# Nanobody variants against a helix-turn-helix transcriptional regulator

Target, a helix-turn-helix transcriptional regulator from Actinomycetes: MSSEAAPTRPRVCGIADALVLVGDRWALLALRELGFGVGRFNDIQVNTGAPRASLSARLRSLEEGGLVERRRYSEHPPRDEYLLTEAGRELLPVLADLRAWGEKYASPIVRGTSP

Starting nanobody (VHH): QVQLVETGGGLVQPGGSLRLSCTASGFTILFYMMNWVRQAPGKGLEWLSGIFVVFGETYYADSVKGRFTISRDNAKNTLYLQMNSLQPDDTAVYFCAKAKDRGGGSARPGLDDDYWGQGTQVTVSS

Modelled complex:
């Protein structure tokens, strides 16, 4: 006999684990910008359209998760930029596939018949 | 060890074409922006073209736009530069380079790149 009925619980998997780190619209869009070499906060904000507080929180979470780091690029005044770590860079192919899928299947729905 | 090796240079007549190749070892080009840069005799470095490999997004200097095409083959870890309508002032040593990993600034790096190949000579002459 196979196992008796037990309480169900969520499947443990790497996708679920990844989504703890990157399962947020603004987190993924920030990672996209970093993949294009856009690492200054204001430029990321403009290109993503994220509310500033949301972007700040997402970048902090990505940094704490080891996907993003900060580097000083100006001393006077002091200014930092965000960079992908090796782990963050290895997520970029997933974003490229998401983009390809989105262009094929999501854009027609989200934008209708726009060209 | 990180290594970039350019091939495909040579002598060509004005109006001719060449295809340069740059094979990378020690890292995967997929994760980086890759550039082509040239240096004419007695001149400084000139950035020509770049590609964000994973996204396929390409950029060109005005001096080569329309004549040069950057591309890649990820399976071969190889970057290409197709050069058409070559003229004598295209004579130079052509380098491929891996862009420095930076989170800010322009999509036009090239002169502060991390790693460079040894270059391949292109000579356009009658």
């Amino acid at each position: 006999m196979s196992s008796e009925a037990a309480p169900t619980r969520p499947r443990v998997c790497g996708i679920a684990d990844a989504l703890v780190l990157v399962g947020d619209r603004w987190a993924l869009l920030a990672l996209r910008e970093l993949g294009f070499g856009v690492g200054r906060f204001n430029d990321i904000q403009v290109n993503t359209g994220a509310p500033r507080a949301s972007l700040s929180a997402r970048l902090r979470s990505l940094e704490e998760g080891g996907l993003v780091e900060r580097r000083r690029y100006s001393e006077h005044p002091p200014r930092d930029e965000y960079l992908l770590t090796e782990a963050g860079r290895e997520l970029l192919p997933v974003l490229a596939d998401l983009r390809a899928w989105g262009e094929k299947y999501a854009s027609p729905i989200v934008r209708g018949t726009s060209p | 060890q990180v290594q970039l090796v350019e091939t495909g240079g040579g002598l060509v007549q004005p109006g001719g074409s060449l295809r340069l190749s740059c094979t990378a070892s020690g890292f995967t080009i997929l994760f980086y922006m890759m550039n082509w840069v040239r240096q004419a005799p007695g001149k400084g470095l000139e950035w020509l073209s770049g590609i964000f490999v994973v996204f396929g997004e390409t950029y060109y200097a005005d001096s080569v736009k329309g004549r040069f095409t950057i591309s890649r083959d990820n399976a071969k870890n190889t970057l290409y530069l197709q050069m058409n309508s070559l003229q004598p002032d295209d004579t130079a040593v052509y380098f491929c380079a891996k862009a420095k990993d930076r989170g800010g600034g322009s999509a036009r790096p090239g002169l502060d790149d991390d790693y460079w190949g040894q270059g391949t000579q292109v000579t356009v002459s009658s």

The site on the target spans a helix end and loop from Gly35 to Gly39, a strand around Glu81, and a helical face from Arg89 to Arg99. At the start, the binder's CDR1 lies against the Arg89 end of that face, CDR2 gathers around target Phe36, and CDR3 reaches toward the loop and strand. Residues are numbered sequentially along each chain, without an antibody numbering scheme. All structures and binding outcomes here are computer predictions, not measurements.

## CDR2 and CDR3 around target Phe36 and Gly37

Glu57Asp/Arg102Asn ranks far higher than the start and becomes the running best. Binder Asp57 keeps the glutamate's contact with target Phe36 and adds a salt bridge to Arg99, suggesting that the shorter side chain places its charge better. Binder Asn102, like the arginine before it, only grazes the target, while binder Tyr32 gains a hydrogen bond to target Arg89. The share of each change in the gain is unknown.

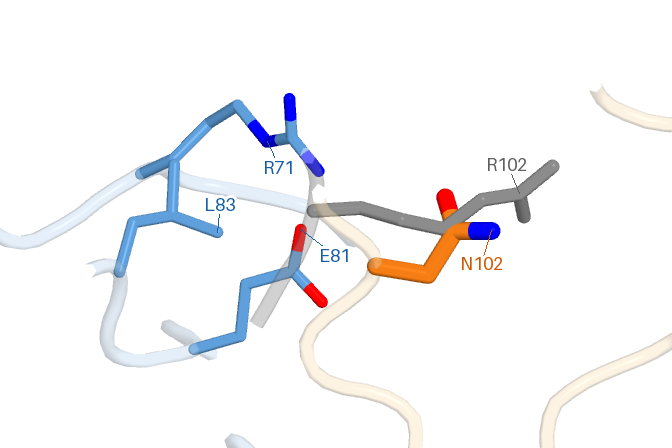
Arg102Asn, with the old side chain in gray, the new one in orange, and target Arg71, Glu81 and Leu83 in blue. These views use one predicted model apiece and draw its polar contacts as dashes; the description keeps to bonds found in a majority of the models.

With Phe52Lys/Tyr59Phe/Gly103Tyr, computed binding goes down sharply, and the variant cannot be placed reliably on the target. In the running best, binder Phe52 rests against target Phe36, binder Gly103 brushes target Gly37, and binder Tyr59 makes no lasting contact. Trading an aromatic contact for a charge could be costly, as could crowding the loop, but neither effect is isolated.

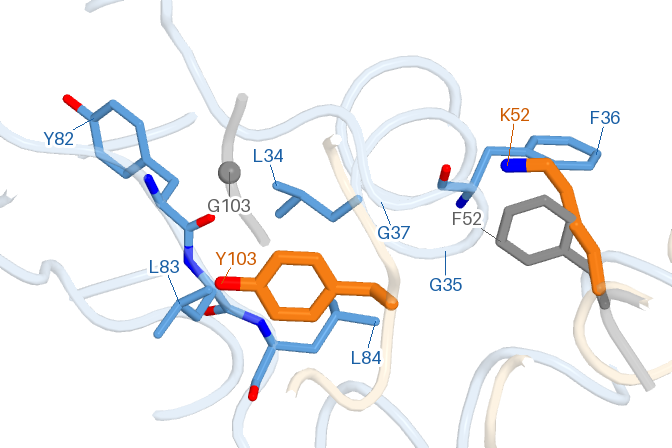
Gly103Tyr and Phe52Lys, laid onto the running best's pose near target Gly35, Phe36 and Gly37.

Phe55Asn/Gly105Arg is a far poorer predicted binder, again without a dependable bound structure. Binder Phe55 had covered target Gly35, Phe36 and Ala96, a nonpolar patch that a small amide would probably fill poorly. The arginine adds bulk and charge where binder Gly105 only skimmed the target, and may also contribute.

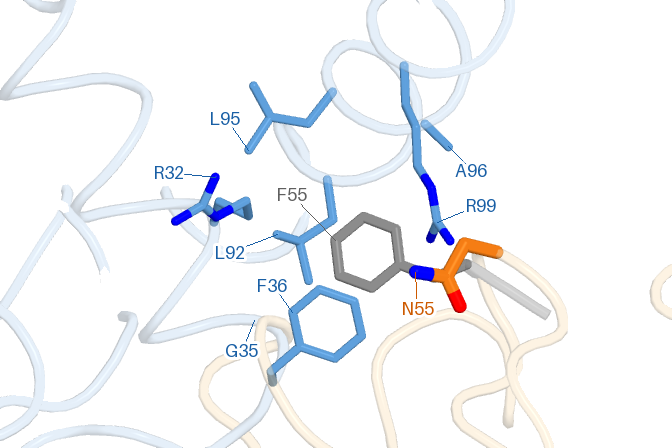
Phe55Asn, superimposed on the running best's pose beside target Gly35, Phe36 and Ala96.

Phe55Leu/Asn102Trp is predicted to bind far worse, and its placement is too uncertain for contacts to be read. Leucine keeps binder position 55 hydrophobic but removes the flat ring beside target Phe36, while tryptophan greatly enlarges binder position 102. Either could upset the fit.

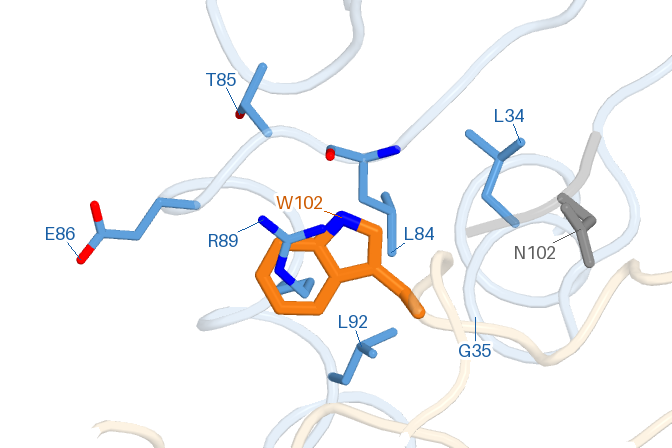
Asn102Trp, laid onto the running best's pose near target Leu34, Leu84 and Arg89.

Gly103His ranks higher and is carried forward with Asp57 and Asn102. Where the glycine made only slight contact, binder His103 settles against target Gly37 and forms a backbone-to-backbone hydrogen bond with it. Binder Gly104 also bonds to that backbone, although binder Asp57 loses its contact with target Phe36. Because the new bonds involve main-chain atoms, histidine may help by favoring a CDR3 shape that matches the target loop.

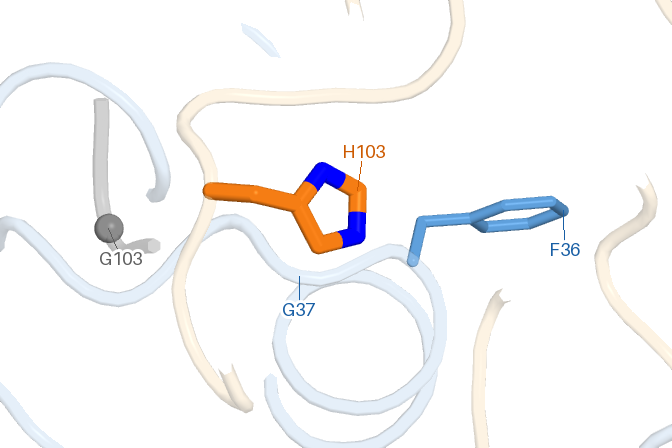
Gly103His beside target Phe36 and Gly37, with the earlier binder laid onto the new pose.

## The helical face and the Glu81 strand

Phe31Tyr leaves computed binding about the same and is not kept. Either ring at binder position 31 lies against target Arg89, Glu90 and Pro93, and the added hydroxyl finds no new partner.

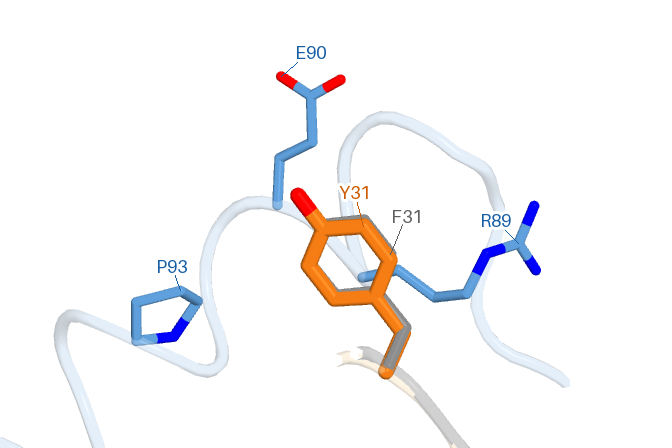
Phe31Tyr beside target Arg89, Glu90 and Pro93.

Asn102Lys/Gly105Asp ranks far lower. In the running best, binder Asn102 now hydrogen-bonds to target Glu81 and the Tyr82 backbone, and sits against Glu81 and Leu83. Lysine makes only glancing contact there, despite a charge complementary to Glu81, and binder Asp105 has no steady partner. Binder Asp101 gains a salt bridge to target Arg89, but the hydrogen bonds from binder Tyr32 to Arg89 and from binder His103 to target Gly37 disappear. The strand seems to suit a compact amide better than a long cation, though the aspartate may share the blame.

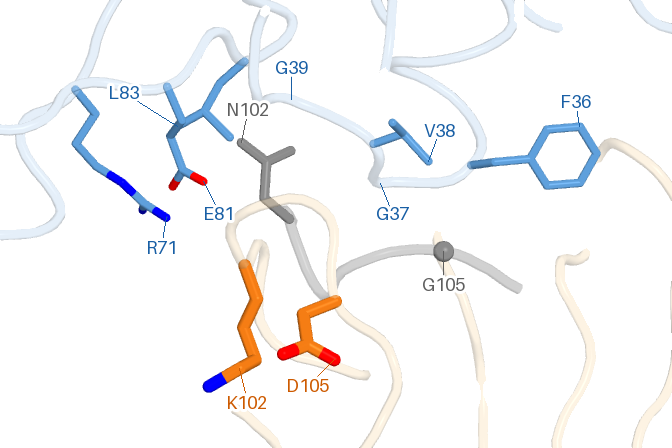
Asn102Lys/Gly105Asp with target Gly37, Val38, Glu81 and Leu83.

Asp57Gln alone makes a far poorer predicted binder. The salt bridge to target Arg99 is lost, and the neutral glutamine merely brushes target Phe36. A bridge gained between binder Asp101 and target Arg89 does not compensate. Since the starting glutamate also lacked the Arg99 bridge, both negative charge and short reach appear to matter.

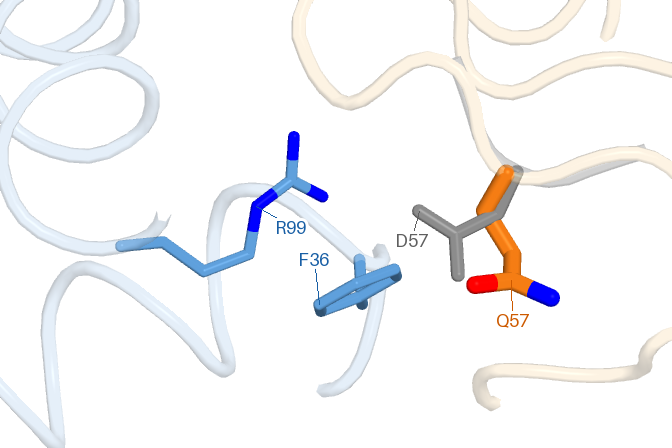
Asp57Gln with target Phe36 and Arg99.

Computed binding goes down steeply with Phe55Ile/Asn102Leu/Gly104Asp, and no trustworthy pose emerges. The binder gives up the ring over target Gly35, Phe36 and Ala96 along with the amide that bonded to the strand. It also gains a charge at position 104, whose backbone had bonded to target Gly37. These possible costs cannot be separated.

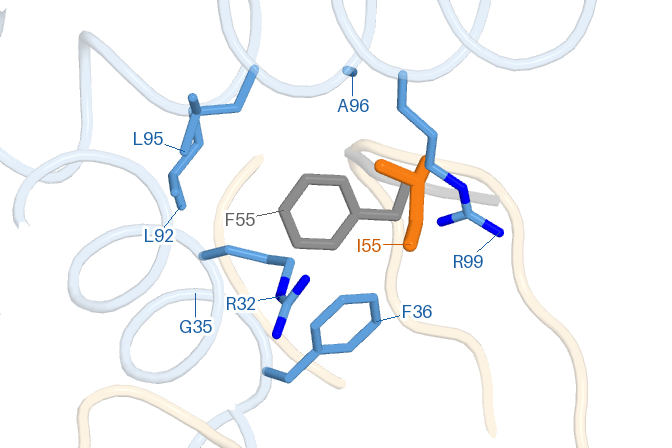
Phe55Ile, superimposed on the running best's pose near target Gly35, Phe36, Leu95 and Ala96.

Phe31Tyr/Gly105Tyr ranks about level with the running best, which stays in place. Binder Tyr31 keeps the phenylalanine's contacts. Binder Tyr105, unlike the loosely engaged glycine, lies against target Val38, Arg40 and Asp43, with hydrogen bonds to Asp43 and the Gly39 and Arg40 backbones. Binder Phe55 and Asp101 also gain contacts, while binder His103 loses its backbone bond to target Gly37. That loss may offset the gains, but the contacts do not fully explain the unchanged rank.

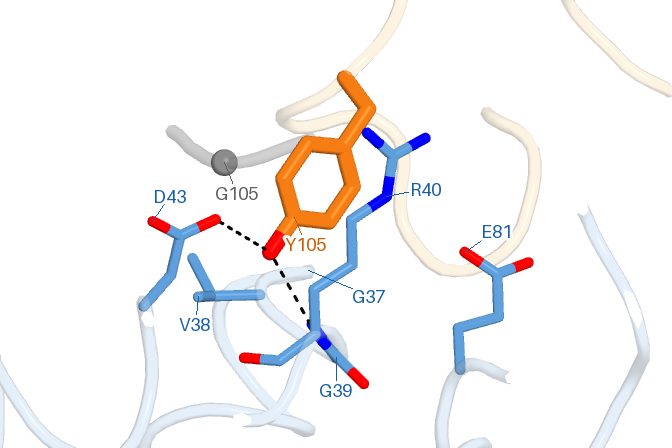
Gly105Tyr near target Val38, Gly39, Arg40 and Asp43, with the earlier binder laid onto the new pose.

Phe31Leu/Asn102Leu is predicted to bind far worse. Binder Leu31 still meets target Arg89 and Pro93, and its backbone bonds to Arg89, but it no longer reaches Glu90. Binder Leu102, whose side chain cannot form hydrogen bonds, leaves the strand for target Gly37. Binder His103 trades its hold on Gly37 for a hydrogen bond to target Glu81, and binder Tyr32 loses its bond to Arg89. This rearrangement plausibly outweighs contacts gained by binder Asp57 and Asp101, though either change could drive the decline.

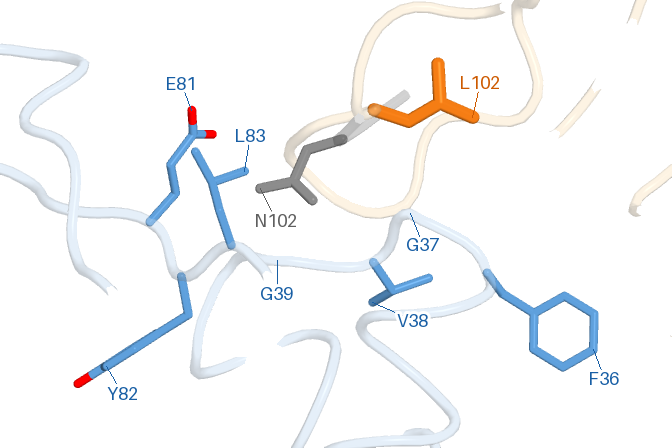
Asn102Leu with target Gly37, Glu81, Tyr82 and Leu83.

## The Gly35 to Gly39 segment and its neighbors

Val54Trp ranks lower. The binder's valine sat against target Leu92 and Pro93, whereas tryptophan keeps Leu92, leaves Pro93 and extends to Gly35 and Phe36, hydrogen-bonding to the Gly35 backbone. Neighboring binder Phe55 loses target Gly35 and Ala96 and meets Arg99 instead, and binder Tyr32 loses its hydrogen bond. The large indole appears to compete with Phe55 for the same patch.

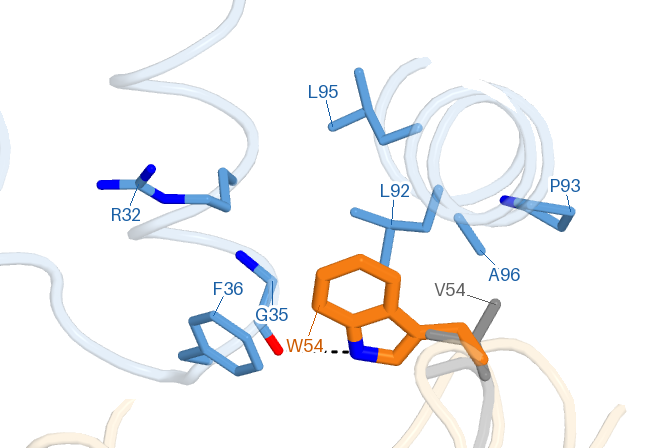
Val54Trp among target Gly35, Phe36, Leu92 and Pro93.

Asn102Gly is a poorer predicted binder. Without the amide, the hydrogen bonds to target Glu81 and Tyr82 vanish and only faint contact with the strand remains. Binder Tyr32 and His103 also lose their hydrogen bonds, and gains at binder Phe55, Asp57 and Asp101 do not make up the difference. This single change shows that Asn102 contributes in its own right, perhaps by anchoring CDR3.

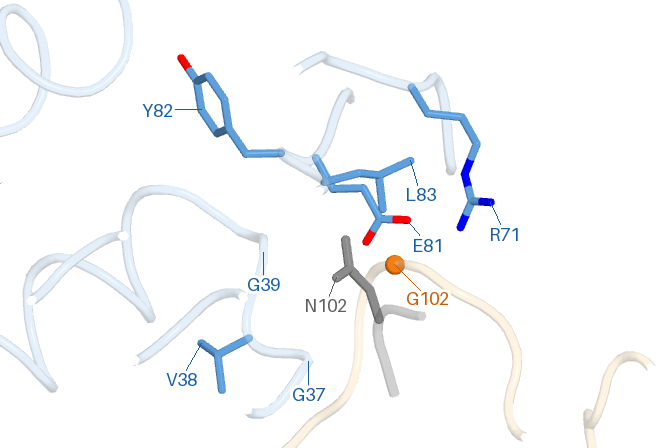
Asn102Gly with target Arg71, Glu81, Tyr82 and Leu83.

With His103Trp, computed binding goes down. The histidine's close fit and backbone bond to target Gly37 give way to marginal contact with Phe36 and Gly37. At target Arg89, the hydrogen bond from binder Tyr32 is replaced by interactions with the binder's Phe31 backbone and Asp101. Tryptophan may be too bulky to let position 103 approach the target loop.

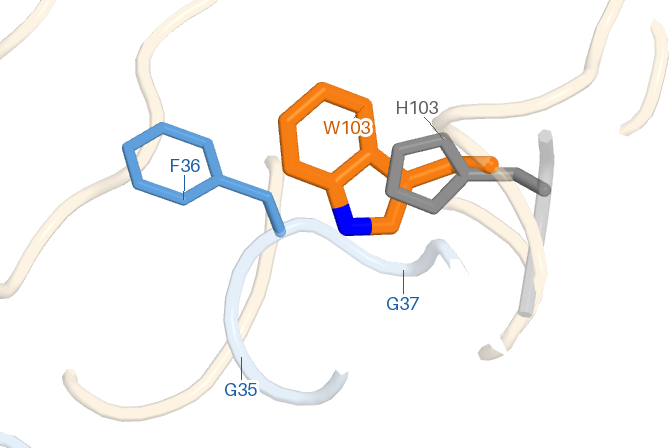
His103Trp beside target Gly35, Phe36 and Gly37.

Phe31Tyr/Phe52Tyr/Gly104Tyr is predicted to bind better and becomes the running best. Binder Tyr52 keeps the ring contact with target Phe36 and adds a hydrogen bond to its backbone. Binder Tyr104 retains the main-chain bond to target Gly37 while its side chain reaches Val38 and Asp43. Binder Phe55 picks up target Leu95, and binder His103 loses its snug contact with Gly37 but stays hydrogen-bonded. Since Phe31Tyr keeps the same contacts and was neutral alone, the gain probably comes from Tyr52, Tyr104 or both.

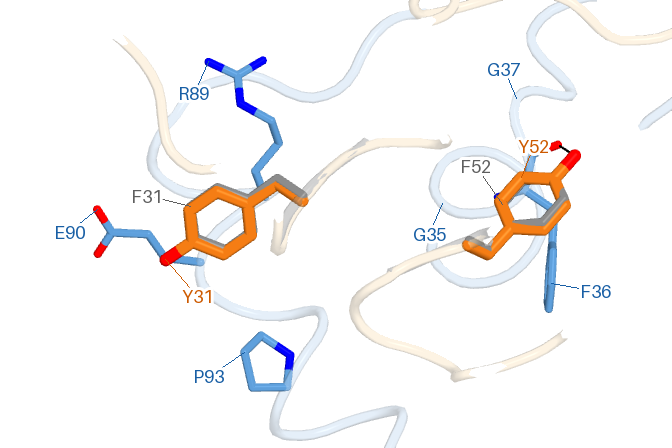
Phe31Tyr and Phe52Tyr with target Phe36, Arg89, Glu90 and Pro93.

## The whole interface

The best design overall carries Phe31Tyr/Phe52Tyr/Glu57Asp/Arg102Asn/Gly103His/Gly104Tyr. It ranks far higher than the start, and its interface is predicted with confidence.

Its sequence: QVQLVETGGGLVQPGGSLRLSCTASGFTILYYMMNWVRQAPGKGLEWLSGIYVVFGDTYYADSVKGRFTISRDNAKNTLYLQMNSLQPDDTAVYFCAKAKDNHYGSARPGLDDDYWGQGTQVTVSS

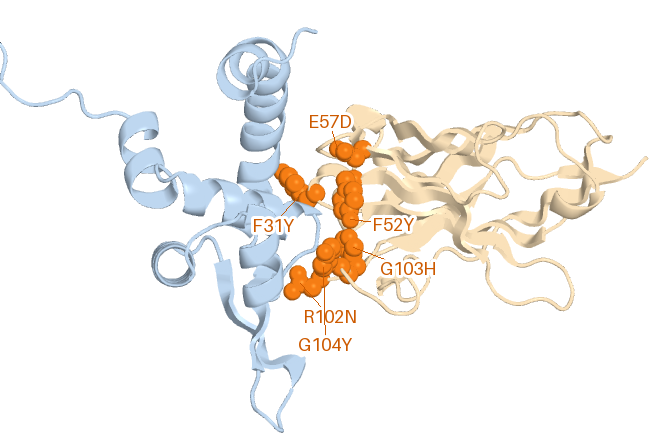
The final complex, with the target in pale blue, the binder in pale orange, and side chains that differ from the start as orange spheres.

The predictions favor a binder whose CDR2 surrounds target Phe36 with aromatic rings at positions 52 and 55, keeps a small hydrophobic residue at 54, and offers a short acid at 57 to target Arg99. Support for the rings is less direct, because their removal always came with other changes. In CDR1, phenylalanine or tyrosine at 31 serves about equally against the helical face, alongside Tyr32 on target Arg89.

In CDR3, the predictions favor asparagine at 102 for hydrogen bonds to the target strand, and histidine at 103, with the backbones of 103 and 104 bonded to target Gly37. Tyrosine at 104 is compatible with that pairing and extends it to target Val38 and Asp43. They disfavor tryptophan at binder positions 54 and 103, a neutral amide at 57, and loss of the amide at 102. Added contacts appear to help most when the existing hydrogen bonds to the target survive.